# Editing an antibody Fv against fungal aspartate-semialdehyde dehydrogenase

Target, fungal aspartate-semialdehyde dehydrogenase: MAPQAPINVGILGATGTVGQRFILLLSTHPFFKIHALGASSRSAGHPYVKAVKWKQASPIPETVREMIVQECKPEGAFKDCGVVFSGLDADVAGDIGMVVSDRIIP

Starting Fv, with heavy (HC) and light (LC) chains each numbered sequentially: VH: EVQLVQSGAEVKKPGSSVKVSCKASGYIILPHFVHWVRQAPGQSLEWIGYIWPVFDIKDYNQKFKNRATLTVDNPTNTAYMELSSLRSEDTAFYYCVNRINRDEYWGQGTLVTVSS VL: DIQLTQSPSTLSASVGDRVTITCRASESVDGLFGSTLTWFQQKPGKAPKLLMYAANNLASGVPSRFSGSGSGTEFTLTISSLQPDDFATYYCQQSRGSRRSFGQGTKVEVK

Modelled complex:
């Protein structure tokens, strides 16, 4: 198989506990690249490290630390995401309690 | 070049099972959602379910929840849809569907005919 | 799950006509990320072809005479000037939460 580029991923509710778990899961994943972080309007416009109260034992991954948080809207970096993980309306689906949507990247 | 190539047509008796294969080429299937859709001759499209192989996440149309099984064999880059307890109403073209980057790819379809 | 109803079921038209197809959903097909409403075109003996996504975005290679509009539960597909290649069956689809459902289809046939 030829190598392929990682799928761009957006995370809704990125500052919440579920969102933080998604970031750890995805930050080094060979098939995914964290491309957009969504949170509340209070967090939007700030670097992730300054917006989040990080509660995980592992440190904030360097790849997301300085990413600018956005509002949870289909704008900006979210337009380029092929998959969206949501920590806002997490329900039990398989091994990861998450809401997921596949998309066609414009 | 990206392709989804499905197994050939099948004729089945009521009460039996069918397993349709969908081999992906030109890309690695593992991180992508694989949807299955069917269409009875002359009728509308009907979603069966999806599998997201990398996390082994599956979701099914309620209608098929107890009869359909979706799997992926990673070494062969092949998705499978198995439908059990077949009835004449299951006669249809079965398609695998995959979104890759900016496109949506459909297999060529597999006709499954259920008759006595 | 979300039910989609298309209107009309069959439509007779001539080349050059403006054609409008409606899709109604039993509940909103918009997610937190915008609309999941997708349109497909299907000709006999062939797999459906992606026509539009996210309600109003043209798929690659689709002529600009196709346009879409709507949000929530009500959507339209419009062909501004019907061409011979456009006689086909059209389906709307929603994919909220990656669960898909389809409308019953609208057959556009020659008058």
């Amino acid at each position: 198989m030829a190598p392929q580029a990682p799928i761009n991923v957006g995370i809704l509710g990125a500052t919440g506990t579920v969102g933080q778990r998604f970031i750890l899961l995805l930050s080094t994943h060979p098939f995914f690249k964290i491309h957009a972080l969504g949170a509340s309007s209070r967090s939007a416009g700030h670097p992730y490290v300054k917006a989040v109260k990080w509660k995980q034992a592992s440190p904030i991954p360097e790849t997301v630390r300085e990413m600018i948080v956005q509002e949870c809207k289909p704008e900006g970096a979210f337009k380029d995401c092929g998959v969206v993980f949501s920590g806002l309306d997490a329900d039990v689906a398989g091994d990861i309690g998450m809401v997921v949507s596949d998309r066609i990247i414009p | 070049e990206v392709q989804l190539v499905q197994s050939g047509a099948e004729v089945k008796k009521p009460g039996s099972s069918v397993k349709v294969s969908c081999k992906a080429s030109g890309y690695i299937i593992l991180p992508h959602f694989v949807h299955w859709v069917r269409q009875a001759p002359g009728q509308s499209l009907e979603w069966i379910g999806y599998i997201w192989p990398v996390f082994d996440i599956k979701d099914y149309n309620q209608k098929f929840k107890n009869r359909a099984t979706l799997t992926v064999d990673n070494p062969t880059n092949t998705a499978y849809m198995e439908l059990s307890s077949l009835r004449s109403e299951d006669t249809a073209f079965y398609y695998c569907v995959n979104r890759i980057n900016r496109d949506e790819y459909w297999g060529q379809g597999t006709l499954v005919t259920v008759s006595s | 799950d979300i039910q989609l109803t298309q209107s009309p079921s069959t439509l007779s038209a001539s080349v050059g006509d403006r054609v409008t197809i409606t899709c109604r959903a039993s509940e909103s097909v918009d997610g937190l990320f915008g609309s999941t409403l997708t349109w497909f075109q299907q000709k006999p003996g062939k797999a459906p072809k992606l026509l539009m996504y996210a309600a109003n975005n043209l798929a690659s290679g689709v002529p600009s005479r196709f346009s879409g509009s709507g949000s929530g539960t009500e959507f339209t597909l419009t062909i501004s000037s019907l061409q011979p290649d456009d006689f086909a069956t059209y389906y709307c689809q929603q994919s909220r939460g990656s669960r898909r459902s389809f409308g019953q289809g609208t057959k556009v046939e020659v008058k």

All structures and binding outcomes here were computed, and none was measured.

## HC F55L and LC F33W

The first mutant changed two phenylalanines. HC F55, in CDR-H2, lay against target L25, H29, F32 and I96, while LC F33, in CDR-L1, touched target P74, F78, V84 and R103.

As modeled, the pair appeared to impair binding severely and was dropped. No reliable pose emerged. The smaller leucine may have lost contact, or the larger tryptophan may have crowded its site, but their effects could not be separated.

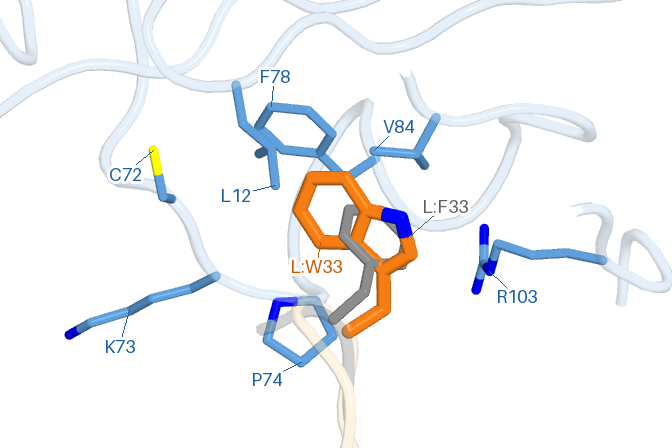
LC F33W overlaid on the earlier pose near target P74, F78, V84 and R103, with the old side chain gray, the new one orange and target residues blue. Each close-up shows one of several predicted models, with close polar atoms joined by dashes; the text goes by what most predictions agree on, which may be fewer bonds.

## HC P31V

Valine replaced the CDR-H1 proline that nestled against target I7, F31 and F32.

All told, this mutant was predicted to bind far more weakly, so proline stayed. The complex could not be modeled with confidence. Since valine is also small and nonpolar, proline's ring shape or its restraint of the backbone probably mattered.

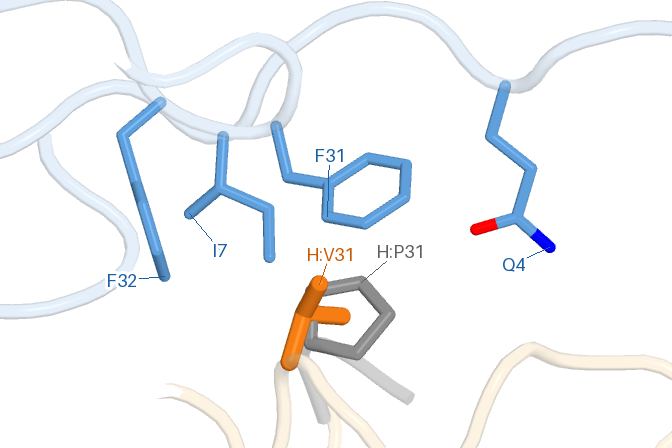
HC P31V beside target Q4, I7, F31 and F32.

## LC F33S

This edit put a small polar serine in place of the ring that met target P74, F78, V84 and R103.

It was flagged in the prediction as probably much looser than the best design so far, and was discarded. The Fv adopted another pose, with LC S33 only grazing target L88 and V92. Serine presumably offered too little nonpolar surface to hold the original patch.

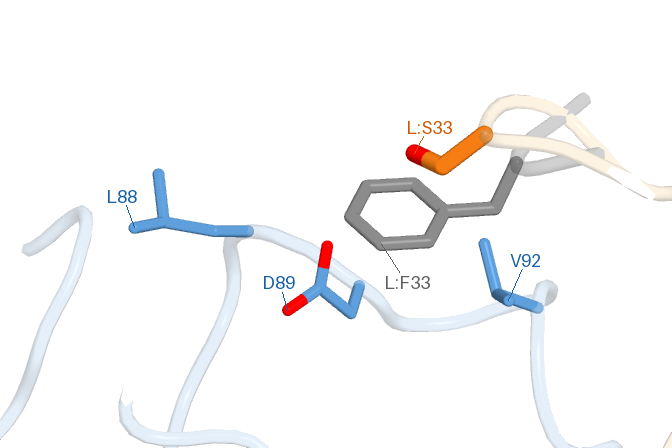
LC F33S near target L88, D89 and V92, with the two binders superposed.

## LC F33Y

Tyrosine added just a hydroxyl to the same ring, beside target P74, F78, V84 and R103.

Computed against the best design so far, the outcome was negative for binding, and the edit was dropped. In a different pose, LC Y33 touched target V18, D89 and A90 and hydrogen-bonded to the backbone of target G87. The original, largely hydrophobic patch may have accommodated the hydroxyl poorly.

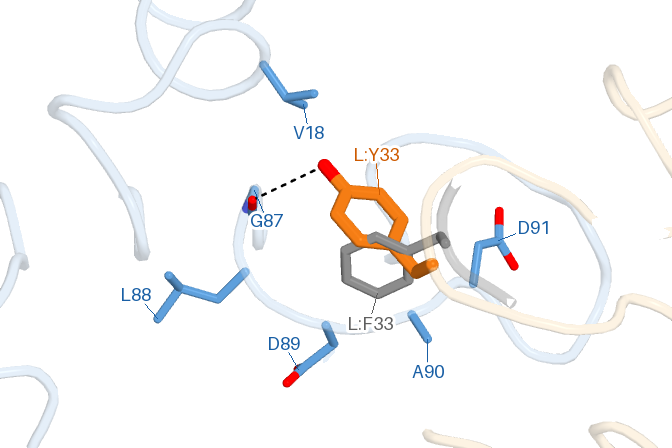
LC F33Y near target V18, G87, D89 and A90, with the two binders superposed.

## LC F33Y and LC R100Y

The same CDR-L1 edit was paired with a tyrosine at LC R100, the CDR-L3 arginine that formed a salt bridge with target D102.

The modeled pair appeared to weaken binding greatly and was not kept. The pose changed, and neither tyrosine held a consistent contact. The loss exceeded that of LC F33Y alone, suggesting that replacing the arginine did further harm in this setting.

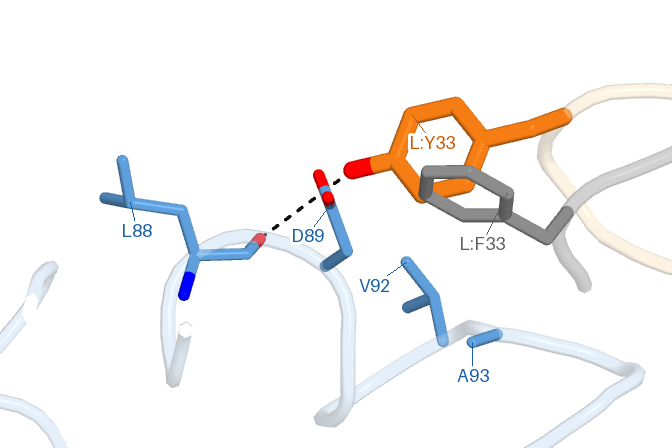
LC F33Y near target L88, D89, V92 and A93, with the two binders superposed.

## LC F33E

Glutamate brought a negative charge to the position facing target P74, F78, V84 and R103.

Overall, the mutant was expected to bind more weakly, and phenylalanine stayed. The Fv sat differently, with LC E33 touching target A90 and making no salt bridge to target R103. Burying a charge among nonpolar residues was probably too costly, although the contacts did not explain why serine fared worse.

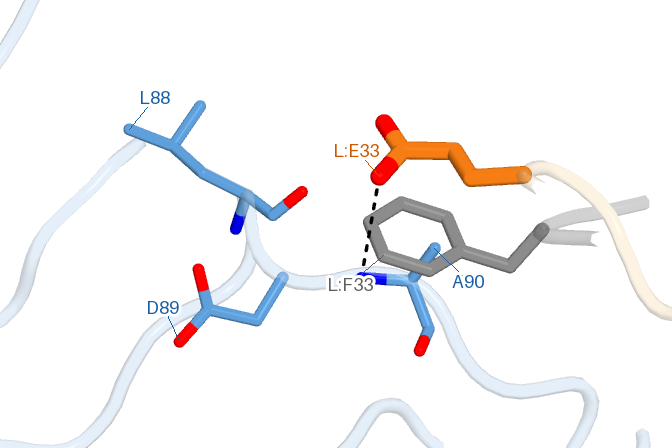
LC F33E near target L88, D89 and A90, with the two binders superposed.

## HC F55I and HC D103S

Isoleucine replaced the ring touching target L25, H29, F32 and I96, and serine replaced a CDR-H3 aspartate that merely brushed target I104.

The prediction marked the pair as probably far looser than the best design so far, and both edits were dropped. HC I55 reached only target L25 and F85, while HC S103 still brushed target I104. Elsewhere a few contacts formed, but HC I28 lost its packing against target Q4 and LC R100 lost its salt bridge. Lost aromatic contact with target H29 and F32 was a plausible cause, though neither edit was tested alone.

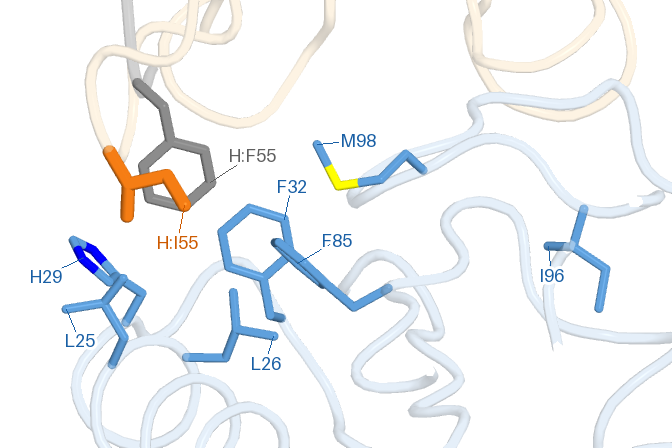
HC F55I among target L25, H29, F32, F85 and I96.

## HC L30Y

This edit exchanged the CDR-H1 leucine resting on target F31 for tyrosine.

Against the best design so far, the computed outcome was about flat, and leucine stayed. HC Y30 still touched target F31, and HC F55 gained target F85, while the salt bridge from LC R100 to target D102 disappeared. Either these changes offset each other or none mattered much.

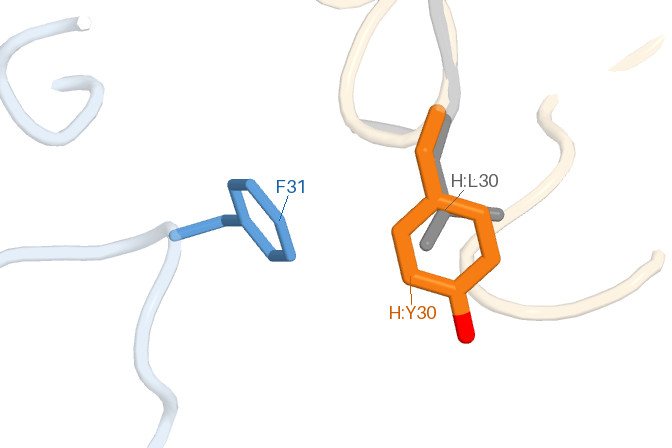
HC L30Y beside target F31.

## HC P31L

Leucine put a longer, flexible side chain where proline met target I7, F31 and F32.

In the model, this appeared to impair binding greatly, and the edit was discarded. As with valine, no dependable pose was found. The two results suggested that hydrophobicity alone could not substitute for proline's geometry.

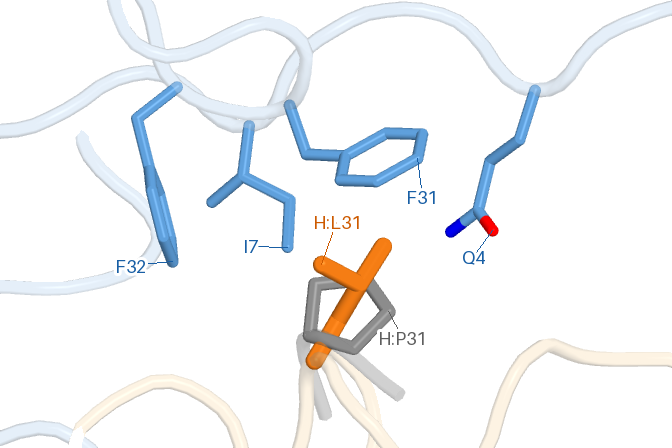
HC P31L beside target Q4, I7, F31 and F32.

## HC L30E

A charged glutamate replaced the leucine lying against target F31.

All told, the mutant was predicted to bind more strongly, and it became the best design so far. HC E30 kept the contact with target F31, but the pose shifted, bringing HC V54 against target F31 and HC F55 against target F85. No salt bridge appeared for the glutamate, so the benefit may have come indirectly, from the reseating of CDR-H2.

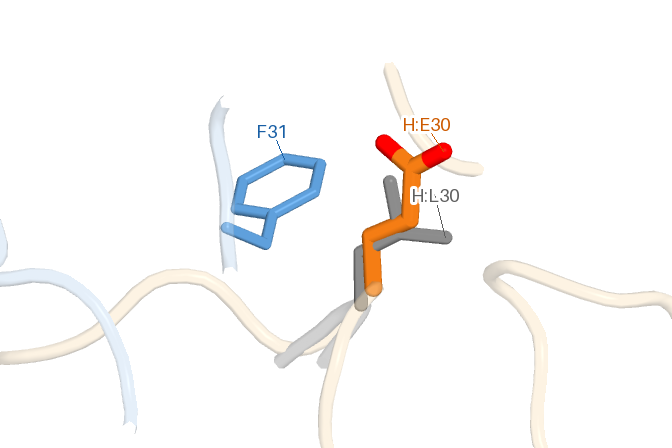
HC L30E beside target F31.

## LC F33L

With HC L30E in place, LC F33 touched target L12, K73, P74 and F78. This edit made it a leucine.

The prediction flagged it as probably tighter than the best design so far, and it was carried forward. LC L33 kept those neighbors, added target V84 and made a backbone hydrogen bond to target R103. LC T36 also reached that arginine, although HC F55 lost target F85. Unlike serine, tyrosine or glutamate, leucine has a wholly nonpolar side chain, and its smaller size relative to phenylalanine probably let the loop settle closer.

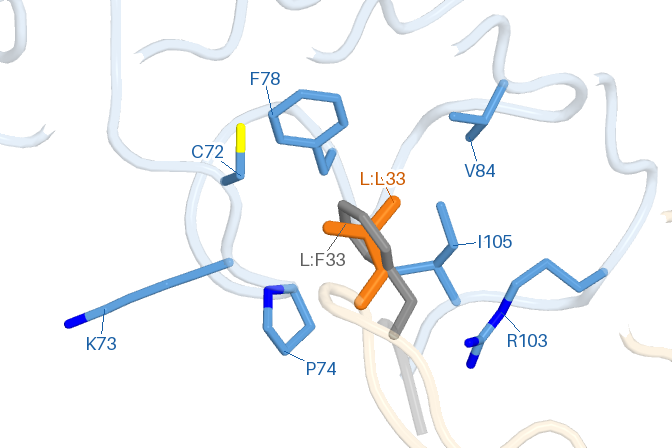
LC F33L among target K73, P74, F78, V84 and R103.

## HC W52F and LC G31D

Phenylalanine replaced the CDR-H2 tryptophan that covered target F32, V83, F85 and V100. Aspartate replaced a CDR-L1 glycine with no lasting target contact.

Computed against the best design so far, the outcome was positive for binding, and both edits were kept. LC D31 formed a salt bridge with target R103. HC F52 retained all its neighbors except target V83, HC F55 gained target L26 and F85, and HC F33 gained target S101. The charge pair, a closer aromatic fit or both could have been responsible.

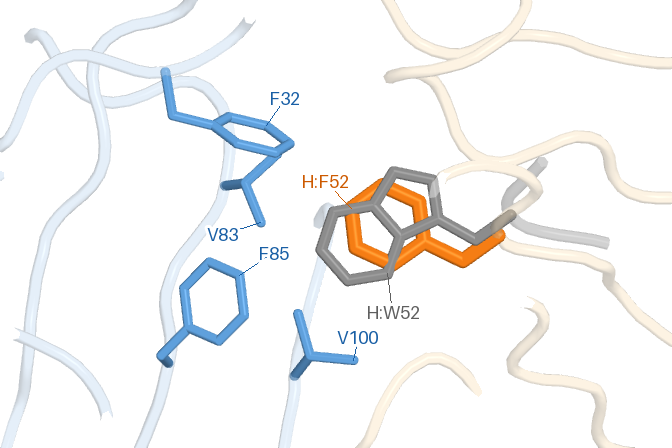
HC W52F among target F32, V83, F85 and V100.

## HC Y50E and LC L33Y

Glutamate replaced a CDR-H2 tyrosine that skimmed target V100. Tyrosine replaced LC L33, which by then touched target L12, K73, P74, F78, V84 and I105 and had its backbone hydrogen bond to target R103.

Modeled together, the edits appeared to weaken binding sharply, and neither was kept. HC E50 found no stable partner, and LC Y33 lost target F78, V84 and the bond to R103. HC R102 and LC S98 also lost hydrogen bonds to the target backbone. A poor fit for tyrosine would agree with the earlier LC F33Y result, but the glutamate may have contributed.

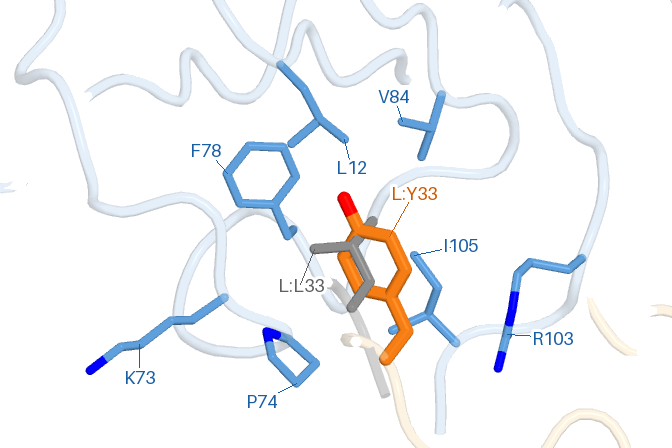
LC L33Y among target L12, P74, F78, V84, R103 and I105.

## LC Y53V

This edit shortened a framework tyrosine, which leaned on target I104, to valine.

On balance, the mutant was predicted to bind about as well as before, and tyrosine stayed. LC V53 still touched target I104, and LC N57 gained target P106. HC R99 lost contact with target D102, and HC R102 lost its hydrogen bond to target P106. A smaller nonpolar side chain apparently sufficed here.

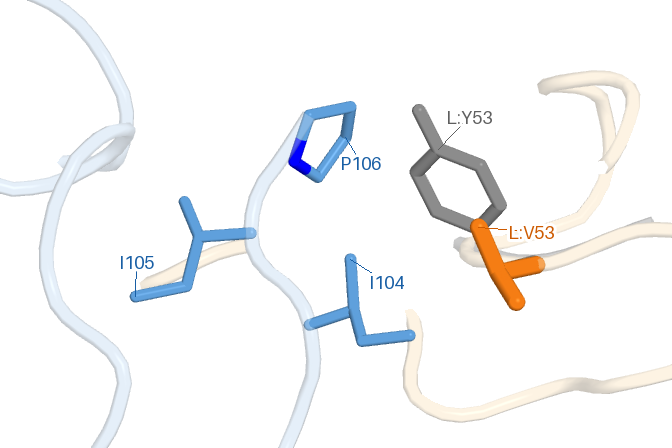
LC Y53V beside target I104, I105 and P106.

## HC P31W and LC S95G

Tryptophan replaced the proline set against target I7, F31 and F32, and glycine replaced a CDR-L3 serine in faint contact with target R103.

The pair was flagged in the prediction as probably much looser than the best design so far, and was dropped. HC W31 touched target Q4, I7 and F31 but not F32, and LC G95 made no consistent contact. HC H32 gained a hydrogen bond to target Q4, while CDR-H3 lost contacts with target D102 and P106. The earlier proline edits made HC P31W the likelier cause, though glycine may also have loosened its loop.

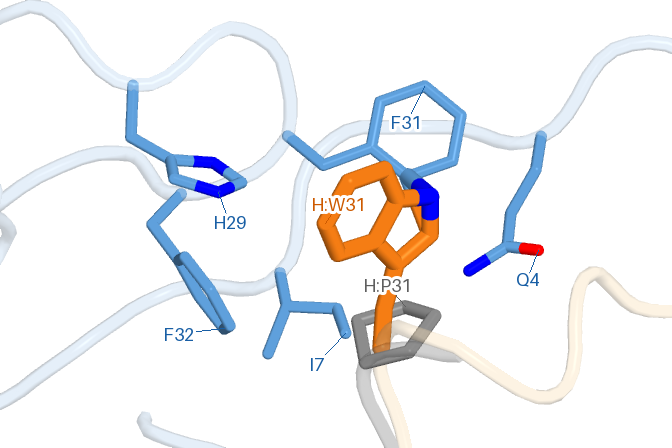
HC P31W among target Q4, I7, H29, F31 and F32.

## The final design and what the target favored

The best design overall carried HC L30E, HC W52F, LC G31D and LC F33L. It had a confidently modeled interface and was predicted to bind far better than the starting Fv.

Final sequence: VH: EVQLVQSGAEVKKPGSSVKVSCKASGYIIEPHFVHWVRQAPGQSLEWIGYIFPVFDIKDYNQKFKNRATLTVDNPTNTAYMELSSLRSEDTAFYYCVNRINRDEYWGQGTLVTVSS VL: DIQLTQSPSTLSASVGDRVTITCRASESVDDLLGSTLTWFQQKPGKAPKLLMYAANNLASGVPSRFSGSGSGTEFTLTISSLQPDDFATYYCQQSRGSRRSFGQGTKVEVK

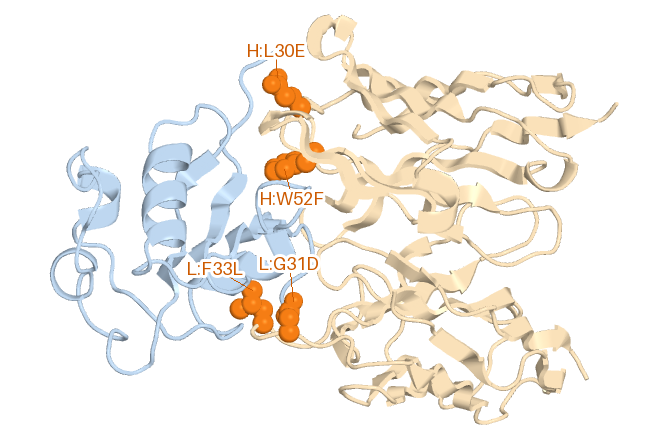
The whole final complex, with the target pale blue, the binder pale orange and side chains that differ from the start as orange spheres.

The predictions favored close nonpolar fits at two target patches. At the first, proline at HC 31 met target I7, F31 and F32, while aromatic rings at HC 52 and HC 55 covered the surface around target L25, F32, F85 and V100. Glutamate was the preferred residue tried at nearby HC 30. At the second, around target L12, P74, F78 and V84, leucine suited LC 33 best.

Polar contacts centered on the target's last few residues. HC H35, LC S98 and LC R100 engaged target D102, while an aspartate at LC 31, never tested alone, joined the CDR-L1 backbone in holding target R103. Against target I104, LC 53 accepted tyrosine or valine.

The predictions argued against replacing HC P31 or putting polar or charged side chains at LC 33. Less firmly, because these edits came only in pairs, they also disfavored tryptophan at LC 33, aliphatic residues at HC 55 and tyrosine at LC 100.